Reworking a minibinder against a DUF2513 protein, step by step

The target is a DUF2513 domain-containing protein from Bacillus, and its sequence is: MDIIRKILIKLEEDESPAHWKSLNIEGVDDTLVSYHIKILYEAGMIEGKDKQLDQYFWWEARNLTNQGHDLLDSLRNDTVYKKMKQHLGEKISQVPLSEILNLGTKLTNQWLTNIFG
The starting binder, a 65-residue minibinder, is: MSYPADSERGIRAAKRVFRDPRGIRENAERFLREHPDDPETRAAVRYLYRLYLRHPRLIERLLAQ
The structures here are computer models, and every statement about binding is a prediction drawn from them, not a measurement.

1. My guess is that Y47H leaves binding unchanged. Position 47 is on the binder's helix 3. Tyr47 packs against the target's Asp73, Arg76, Asn77 and Trp111, and its side chain hydrogen-bonds to Asn77 and to the backbone of Asp73. His47 keeps the Asn77 hydrogen bond and the packing on Asp73 and Trp111, but loses the rest. Histidine is also a polar aromatic, which may be why it stands in so well. The starting design, with Tyr47, remains the best design so far.

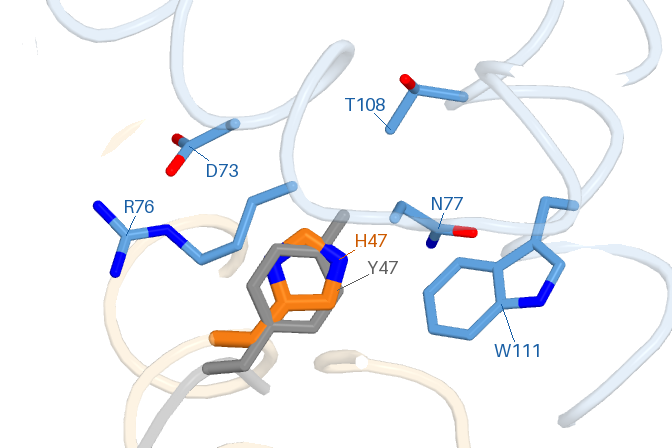
Close-up of Y47H, with the old side chain in gray, the new one in orange and target residues Asp73, Arg76, Asn77, Thr108 and Trp111 in blue. These views use one predicted model apiece and draw its polar contacts as dashes; the discussion ignores those that don't recur across predictions.

2. With A5P, the binder is expected to bind more tightly. Position 5 is in the loop before helix 1. Ala5 only grazes the target's Arg76, while Pro5 packs on both Arg76 and Asn77. Elsewhere the contacts are mixed: binder Lys15 now packs on Phe116 and His55 hydrogen-bonds to Asp70, but Arg50 gives up its bonds to His69 and Asp73. The likely reason for the gain is that proline's larger nonpolar side chain covers more of the target than alanine's methyl group. Pro5 is carried forward.

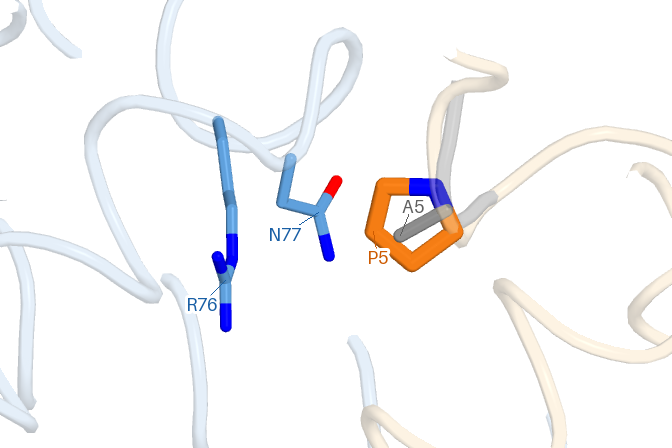
Close-up of A5P beside target residues Arg76 and Asn77.

3. Tried R54K; binding to the target drops, per model. Arg54, on helix 3, forms salt bridges with the target's Asp70 and Asp73 and packs on His69. Lys54 keeps both salt bridges but loses the His69 packing. Binder Arg50 also trades its salt bridge with Glu12 for one with Asp73, and Pro5 comes away from Asn77. Charge alone therefore seems not to be enough here, and arginine's larger head group probably matters too. Arg54 stays.

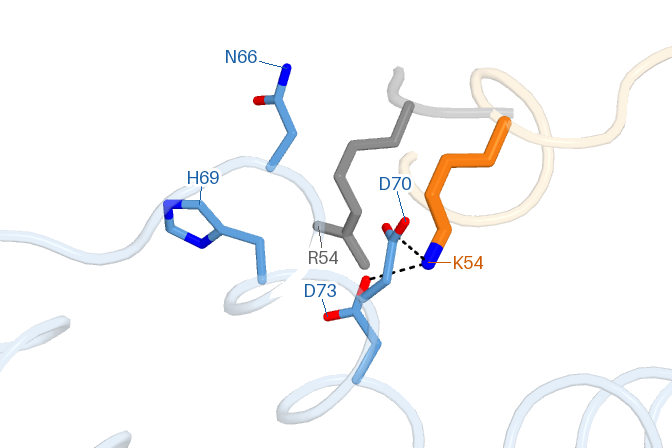
Close-up of R54K among target residues Asn66, His69, Asp70 and Asp73.

4. Swapped into the best design so far, the combined D6I/Y47F/L48R/L58F change is predicted to impair binding to the target badly. Asp6, in the loop, hydrogen-bonds to the target's Thr79 and to the backbone of Asp78 and Thr79. Tyr47 bonds to Asn77 and the backbone of Asp73, Leu48 packs on Trp111 and Phe116, and Leu58, on helix 4, just brushes Asn109 and Leu112. The model cannot place the variant reliably, so its new contacts can't be read. A plausible factor is polarity: two hydrogen-bonding side chains become nonpolar, and a nonpolar one becomes charged. None of the four can be blamed separately, and all are dropped.

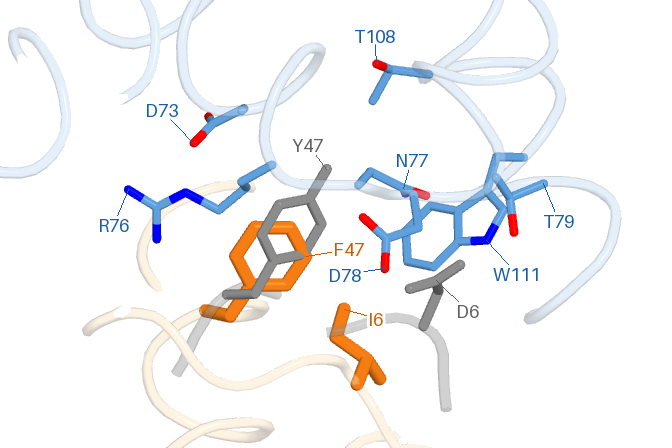
Close-up of Y47F and D6I, with target residues Asp73, Arg76, Asn77, Asp78, Thr79, Thr108 and Trp111.

5. My guess is that L58Y leaves binding unchanged. Leu58 makes only slight contact with the target's Asn109 and Leu112. Tyr58 packs on both, and its side chain hydrogen-bonds to the backbone of Asn109. Meanwhile, binder Asp6 loses its hydrogen bond to the backbone of Asp78, and that loss may offset the local gain. The best design so far keeps Leu58.

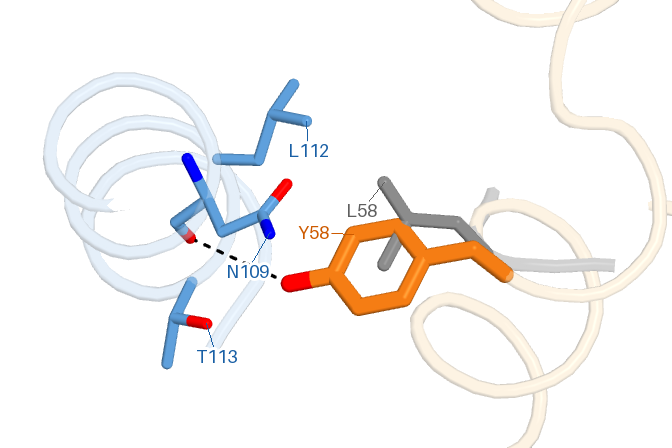
Close-up of L58Y near target residues Asn109, Leu112 and Thr113.

6. With K15F, the binder is expected to bind far less tightly. Lys15, on helix 1, packs on the target's Ile115 and Phe116 and hydrogen-bonds to the backbone of Ile115. Phe15 packs on Phe116 alone. Binder Arg12 picks up a bond to the Ile115 backbone, and Tyr3 and Glu8 make new contacts, but Pro5 lets go of both Arg76 and Asn77. The rigid aromatic ring probably can't replace a long, flexible, charged chain without disturbing its surroundings. Lys15 stays.

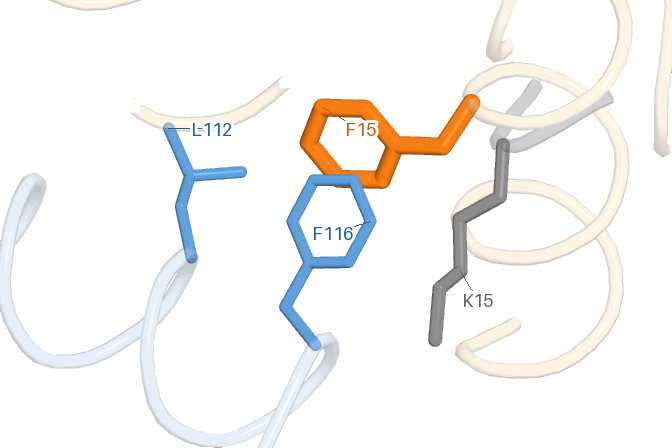
Close-up of K15F with the old binder laid onto the new pose, showing target residues Leu112 and Phe116.

7. Tried L48M/R50K/I59A; binding to the target drops sharply, per model. Before the change, Leu48 packs on the target's Trp111 and Phe116, Arg50 forms a salt bridge with Glu12 while sitting close to the like-charged Arg76, and Ile59, on helix 4, packs on Leu112. The variant has no dependable modelled placement, so what replaces these contacts is unknown. I59A removes nonpolar bulk facing Leu112, which may contribute, but the three mutations can't be separated. None is kept.

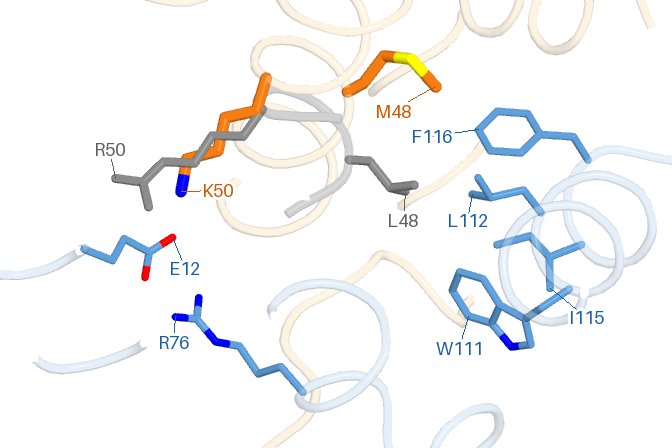
Close-up of L48M and R50K, with target residues Glu12, Arg76, Trp111, Leu112, Ile115 and Phe116.

8. Swapped into the best design so far, the F18W change is predicted to impair binding to the target. Phe18, on helix 1, packs on the target's Phe116, whereas Trp18 makes no lasting contact with the target. Binder Leu51 gains packing on Asp73, and His55 loses its packing on Asp70. Both residues are aromatic, so size is the likelier problem: tryptophan may be too large for this spot. Phe18 stays.

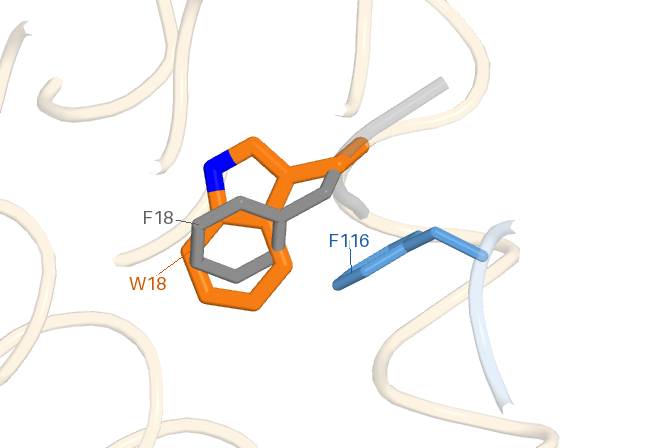
Close-up of F18W beside target residue Phe116.

9. My guess is that D6L/I11W/Y47N/L63Y weakens binding severely. Asp6 and Tyr47 supply the hydrogen bonds described earlier, Ile11 on helix 1 packs on the target's Trp111 and Ile115, and Leu63 on helix 4 packs on Phe116. The model doesn't settle on a pose for the variant. Replacing Asp6 with leucine removes both a charge and hydrogen-bonding ability, a possible cause among four that can't be untangled. The best design so far is unchanged.

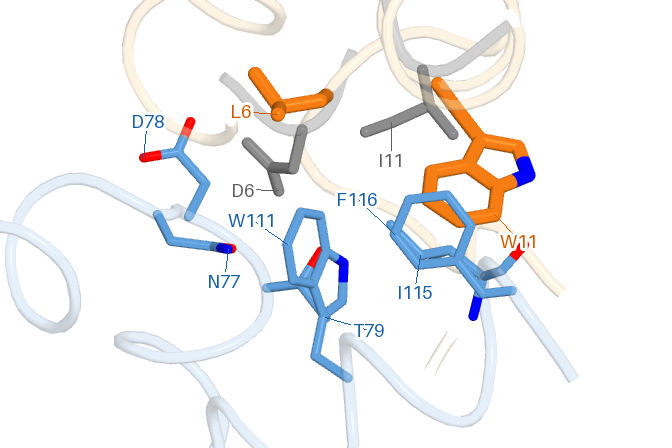
Close-up of D6L and I11W, with the variant laid onto the earlier design's pose and target residues Asn77, Asp78, Thr79, Trp111, Ile115 and Phe116 shown.

10. With P5V/I11V/T41L/L62A, the binder is expected to bind more tightly. Val5 packs on the target's Arg76 and Asn77 just as Pro5 does, and Val11 keeps Ile11's packing on Trp111 and Ile115. Position 41, on helix 3, has no steady target contact before or after. On helix 4, Leu62 packs on Leu112 and Thr113, while the smaller Ala62 packs on Leu112 and Phe116. Binder Leu58 gains packing on Asn109, but Asp6 loses its packing on Asn77 and its bond to the Asp78 backbone. These contacts don't clearly explain the gain, and no single mutation can claim it. All four are carried forward.

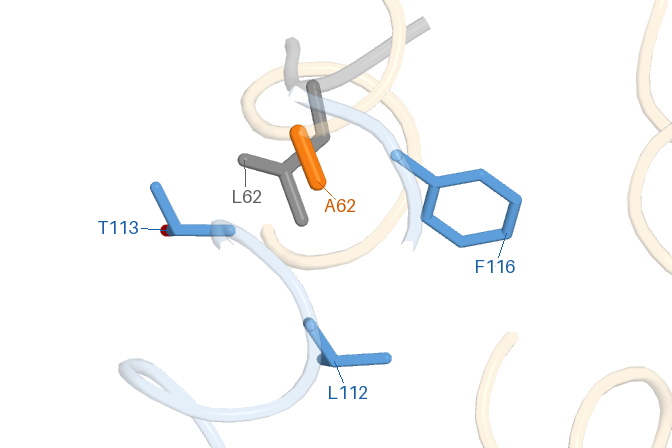
Close-up of L62A near target residues Leu112, Thr113 and Phe116.

11. Tried K15Y; binding to the target drops steeply, per model. Lys15 packs on the target's Phe116 and hydrogen-bonds to the backbone of Ile115. With Tyr15 the modelled pose is too uncertain to interpret. Like phenylalanine in step 6, tyrosine swaps a flexible charged chain for an aromatic ring, and its hydroxyl group evidently doesn't rescue the prediction. Lys15 stays.

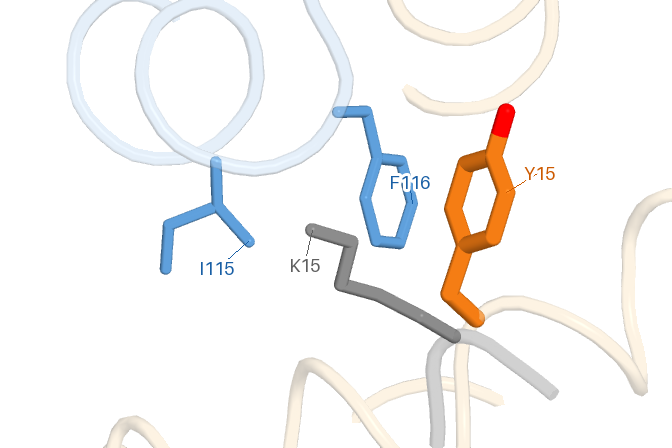
Close-up of K15Y beside target residues Ile115 and Phe116.

12. Swapped into the best design so far, the R50L/L51E/L63F change is predicted to impair binding to the target greatly. Arg50 has its salt bridge with the target's Glu12, Leu51 on helix 3 packs on Leu112, and Leu63 packs on Phe116. No trustworthy arrangement emerges for the variant. L51E puts a negative charge where a nonpolar side chain met a leucine, a likely mismatch, though the mutations weren't tested apart here. All three are dropped.

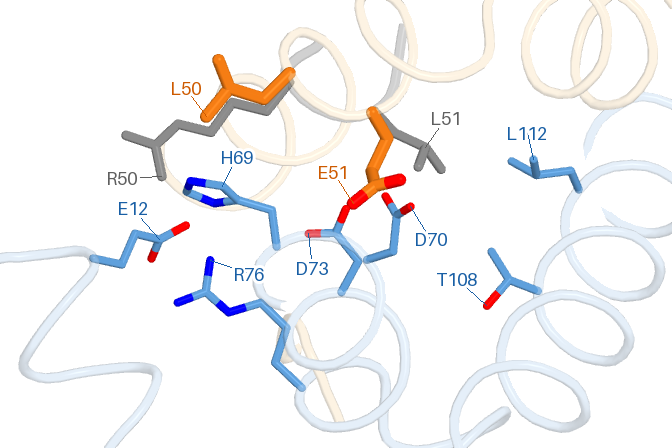
Close-up of R50L and L51E, with the variant laid onto the earlier design's pose among target residues Glu12, His69, Asp70, Asp73, Arg76, Thr108 and Leu112.

13. My guess is that P4K/L58G/L63K weakens binding severely. Lys4, in the loop, skims the target's Asp78 much as Pro4 does, and Lys63 still packs on Phe116. Gly58, however, merely grazes Asn109 and Leu112, where Leu58 packed on both. Binder Arg50 gains a salt bridge with Asp73, without saving the prediction. Glycine has no side chain to cover the target, which may be part of the trouble, but the three changes came together. The best design so far stands.

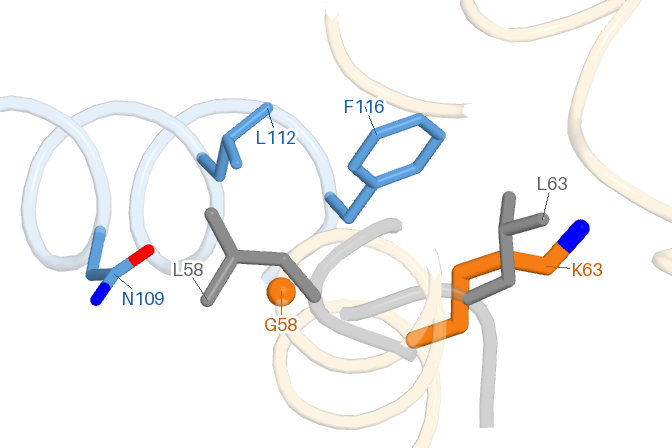
Close-up of L58G and L63K, with target residues Asn109, Leu112 and Phe116.

14. With L63F, the binder is expected to bind far less tightly. Both Leu63 and Phe63 pack on the target's Phe116, so the local contact survives. Binder Leu51 gains packing on Asp73, and Leu48 loses its packing on Ile115. Phenylalanine's extra bulk may fit poorly, but the contacts don't account for so large a drop. Leu63 stays.

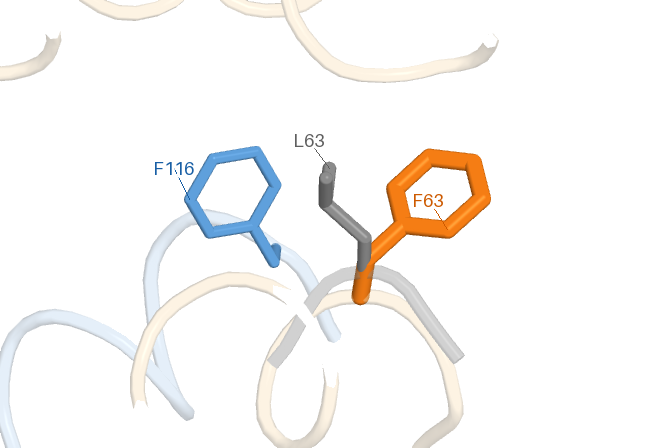
Close-up of L63F facing target residue Phe116.

15. Tried P4F/Y47R/L48M/R50K; binding to the target drops heavily, per model. Tyr47 packs on the target's Asp73, Arg76, Asn77 and Trp111, and Leu48 packs on Trp111 and Ile115. Arg50 holds Glu12, and Pro4 touches Asp78 lightly. The variant's position is left unresolved. Y47R brings a positive charge to a site that contacts Arg76, so repulsion is possible, but it is only one of four changes. None is kept.

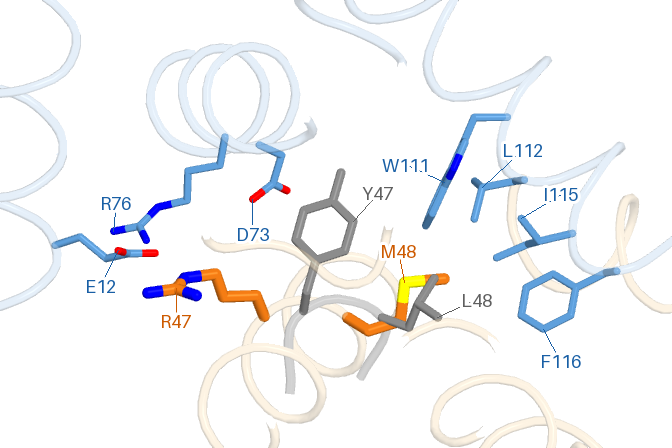
Close-up of Y47R and L48M, with target residues Glu12, Asp73, Arg76, Trp111, Leu112, Ile115 and Phe116.

16. Swapped into the best design so far, the V11I/Y47V/R54A/A62S change is predicted to impair binding to the target severely. Val11 packs on the target's Trp111 and Ile115, Tyr47 bonds to Asn77 and the Asp73 backbone, Arg54 pairs with Asp70 and Asp73, and Ala62 packs on Leu112 and Phe116. No firm pose is available for comparison. Losing Arg54's positive charge opposite two acids is a likely contributor, though not an isolated one. All four are dropped.

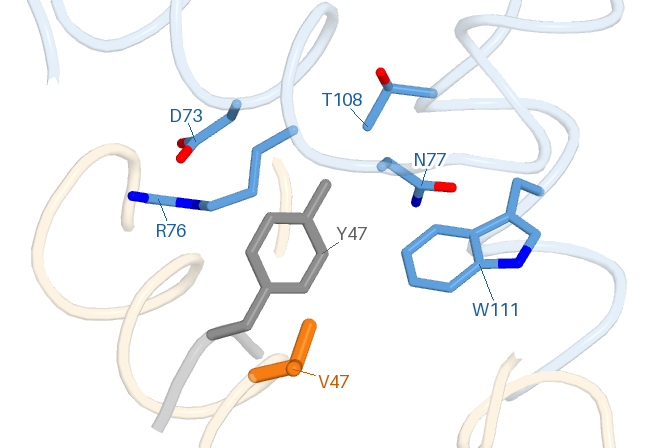
Close-up of Y47V, with target residues Asp73, Arg76, Asn77, Thr108 and Trp111.

17. My guess is that V5P/L41T/L58Y strengthens binding. Pro5 packs on the target's Arg76 and Asn77, as Val5 did, and position 41 still has no steady contact. Tyr58 packs on Thr105 and Asn109, where Leu58 packed on Asn109 and Leu112. Binder Pro4 now packs on Asp78, and Asp6 regains its Asn77 packing and its bond to the Asp78 backbone. In exchange, Val11 loses Trp111, Lys15 loses its bond to the Ile115 backbone, and Tyr47 loses Arg76. The firmer loop contacts may help, but the credit can't be divided: L58Y alone was neutral in step 5, in a design that still had Ile11 and Leu62. All three are carried forward.

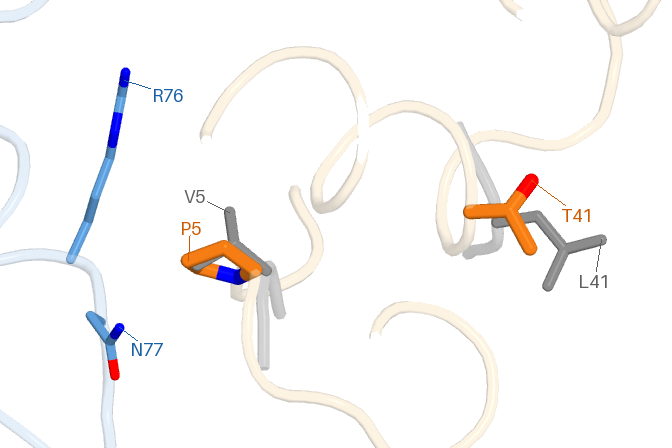
Close-up of V5P and L41T, with target residues Arg76 and Asn77.

18. With R50L/L51F/R54K, the binder is expected to bind far less tightly. Arg50 pairs with the target's Glu12, Leu51 packs on Leu112, and Arg54 pairs with Asp70 and Asp73 while packing on Asn66 and His69. The variant can't be placed with confidence. R50L removes a positive charge opposite Glu12, a plausible cost, and R54K alone was already predicted to be harmful in step 3. The shares remain unknown, and the best design so far is kept.

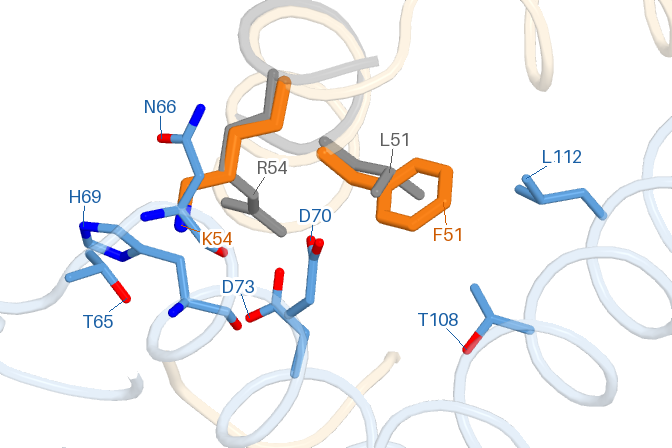
Close-up of R54K and L51F, with the variant laid onto the earlier design's pose among target residues Thr65, Asn66, His69, Asp70, Asp73, Thr108 and Leu112.

19. Tried A14T/K15R/R54L; binding to the target drops markedly, per model. Ala14, on helix 1, just brushes the target's Phe116, Lys15 packs on that same residue, and Arg54 has the contacts listed in step 18. The new pose is too unsure to read. R54L leaves Asp70 and Asp73 without their positively charged partner, probably a cost, but the other two mutations may matter as well. None is kept.

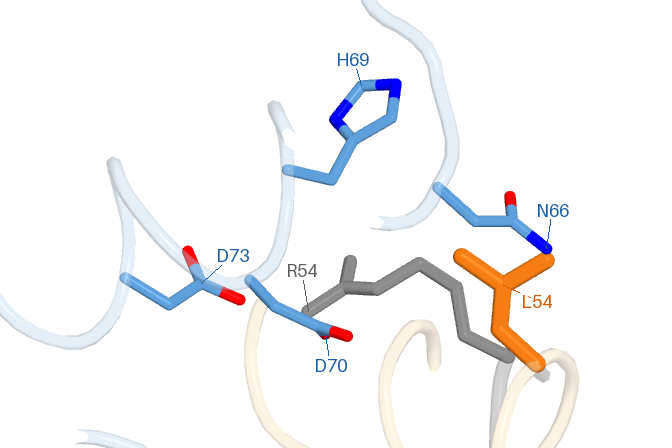
Close-up of R54L, with the variant laid onto the earlier design's pose among target residues Asn66, His69, Asp70 and Asp73.

The best design overall is the one from step 17. It differs from the start by A5P, I11V, L58Y and L62A, and is predicted to bind far more tightly. Its sequence is: MSYPPDSERGVRAAKRVFRDPRGIRENAERFLREHPDDPETRAAVRYLYRLYLRHPRYIERALAQ

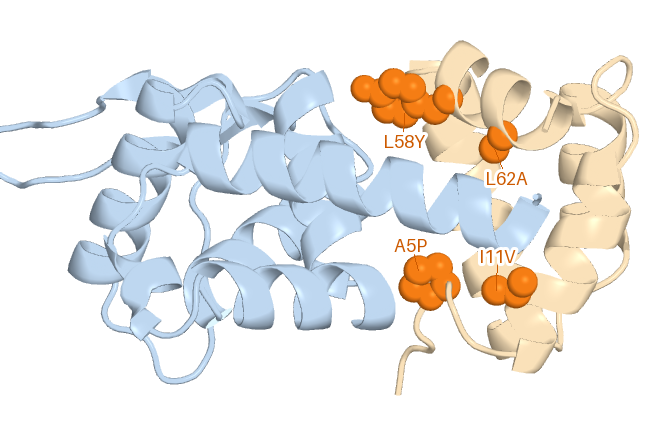
The whole final complex, with the target in pale blue, the binder in pale orange and the side chains that differ from the start as orange spheres.

What does this target want from a binder? On its acidic side, the predictions favor arginine at position 54, facing Asp70 and Asp73. Lysine alone was predicted to be worse, and alanine and leucine appeared only in failing combinations. Arg50, opposite Glu12, also looks worth keeping, though its replacements were never tested alone.

Near Asn77 and Asp78, the predictions favor a small nonpolar residue at position 5: proline helped by itself, and valine also served within an improved combination. Asp6 and its hydrogen bonds look valuable, but the evidence comes only from grouped changes. At position 47, tyrosine and histidine were predicted to be equivalent, while phenylalanine, asparagine, arginine and valine all came in combinations that fared badly.

Around Leu112, Ile115 and Phe116, the predictions favor close attention to size. Phe18 is preferred to tryptophan and Leu63 to phenylalanine, each tested singly. Valine at 11 and alanine at 62 belong to an improved combination, so their separate worth is unproven. Leu48, Leu51 and Ile59 are best left nonpolar, with the same caution. Lys15 should stay: both aromatic replacements were predicted to be very harmful, even though the final design does without its hydrogen bond. Tyrosine at 58 is acceptable and may help in the right surroundings.

Above all, the predictions advise against adding bulk beside Phe116, removing positive charge opposite the acids, or judging a mutation by its contacts alone.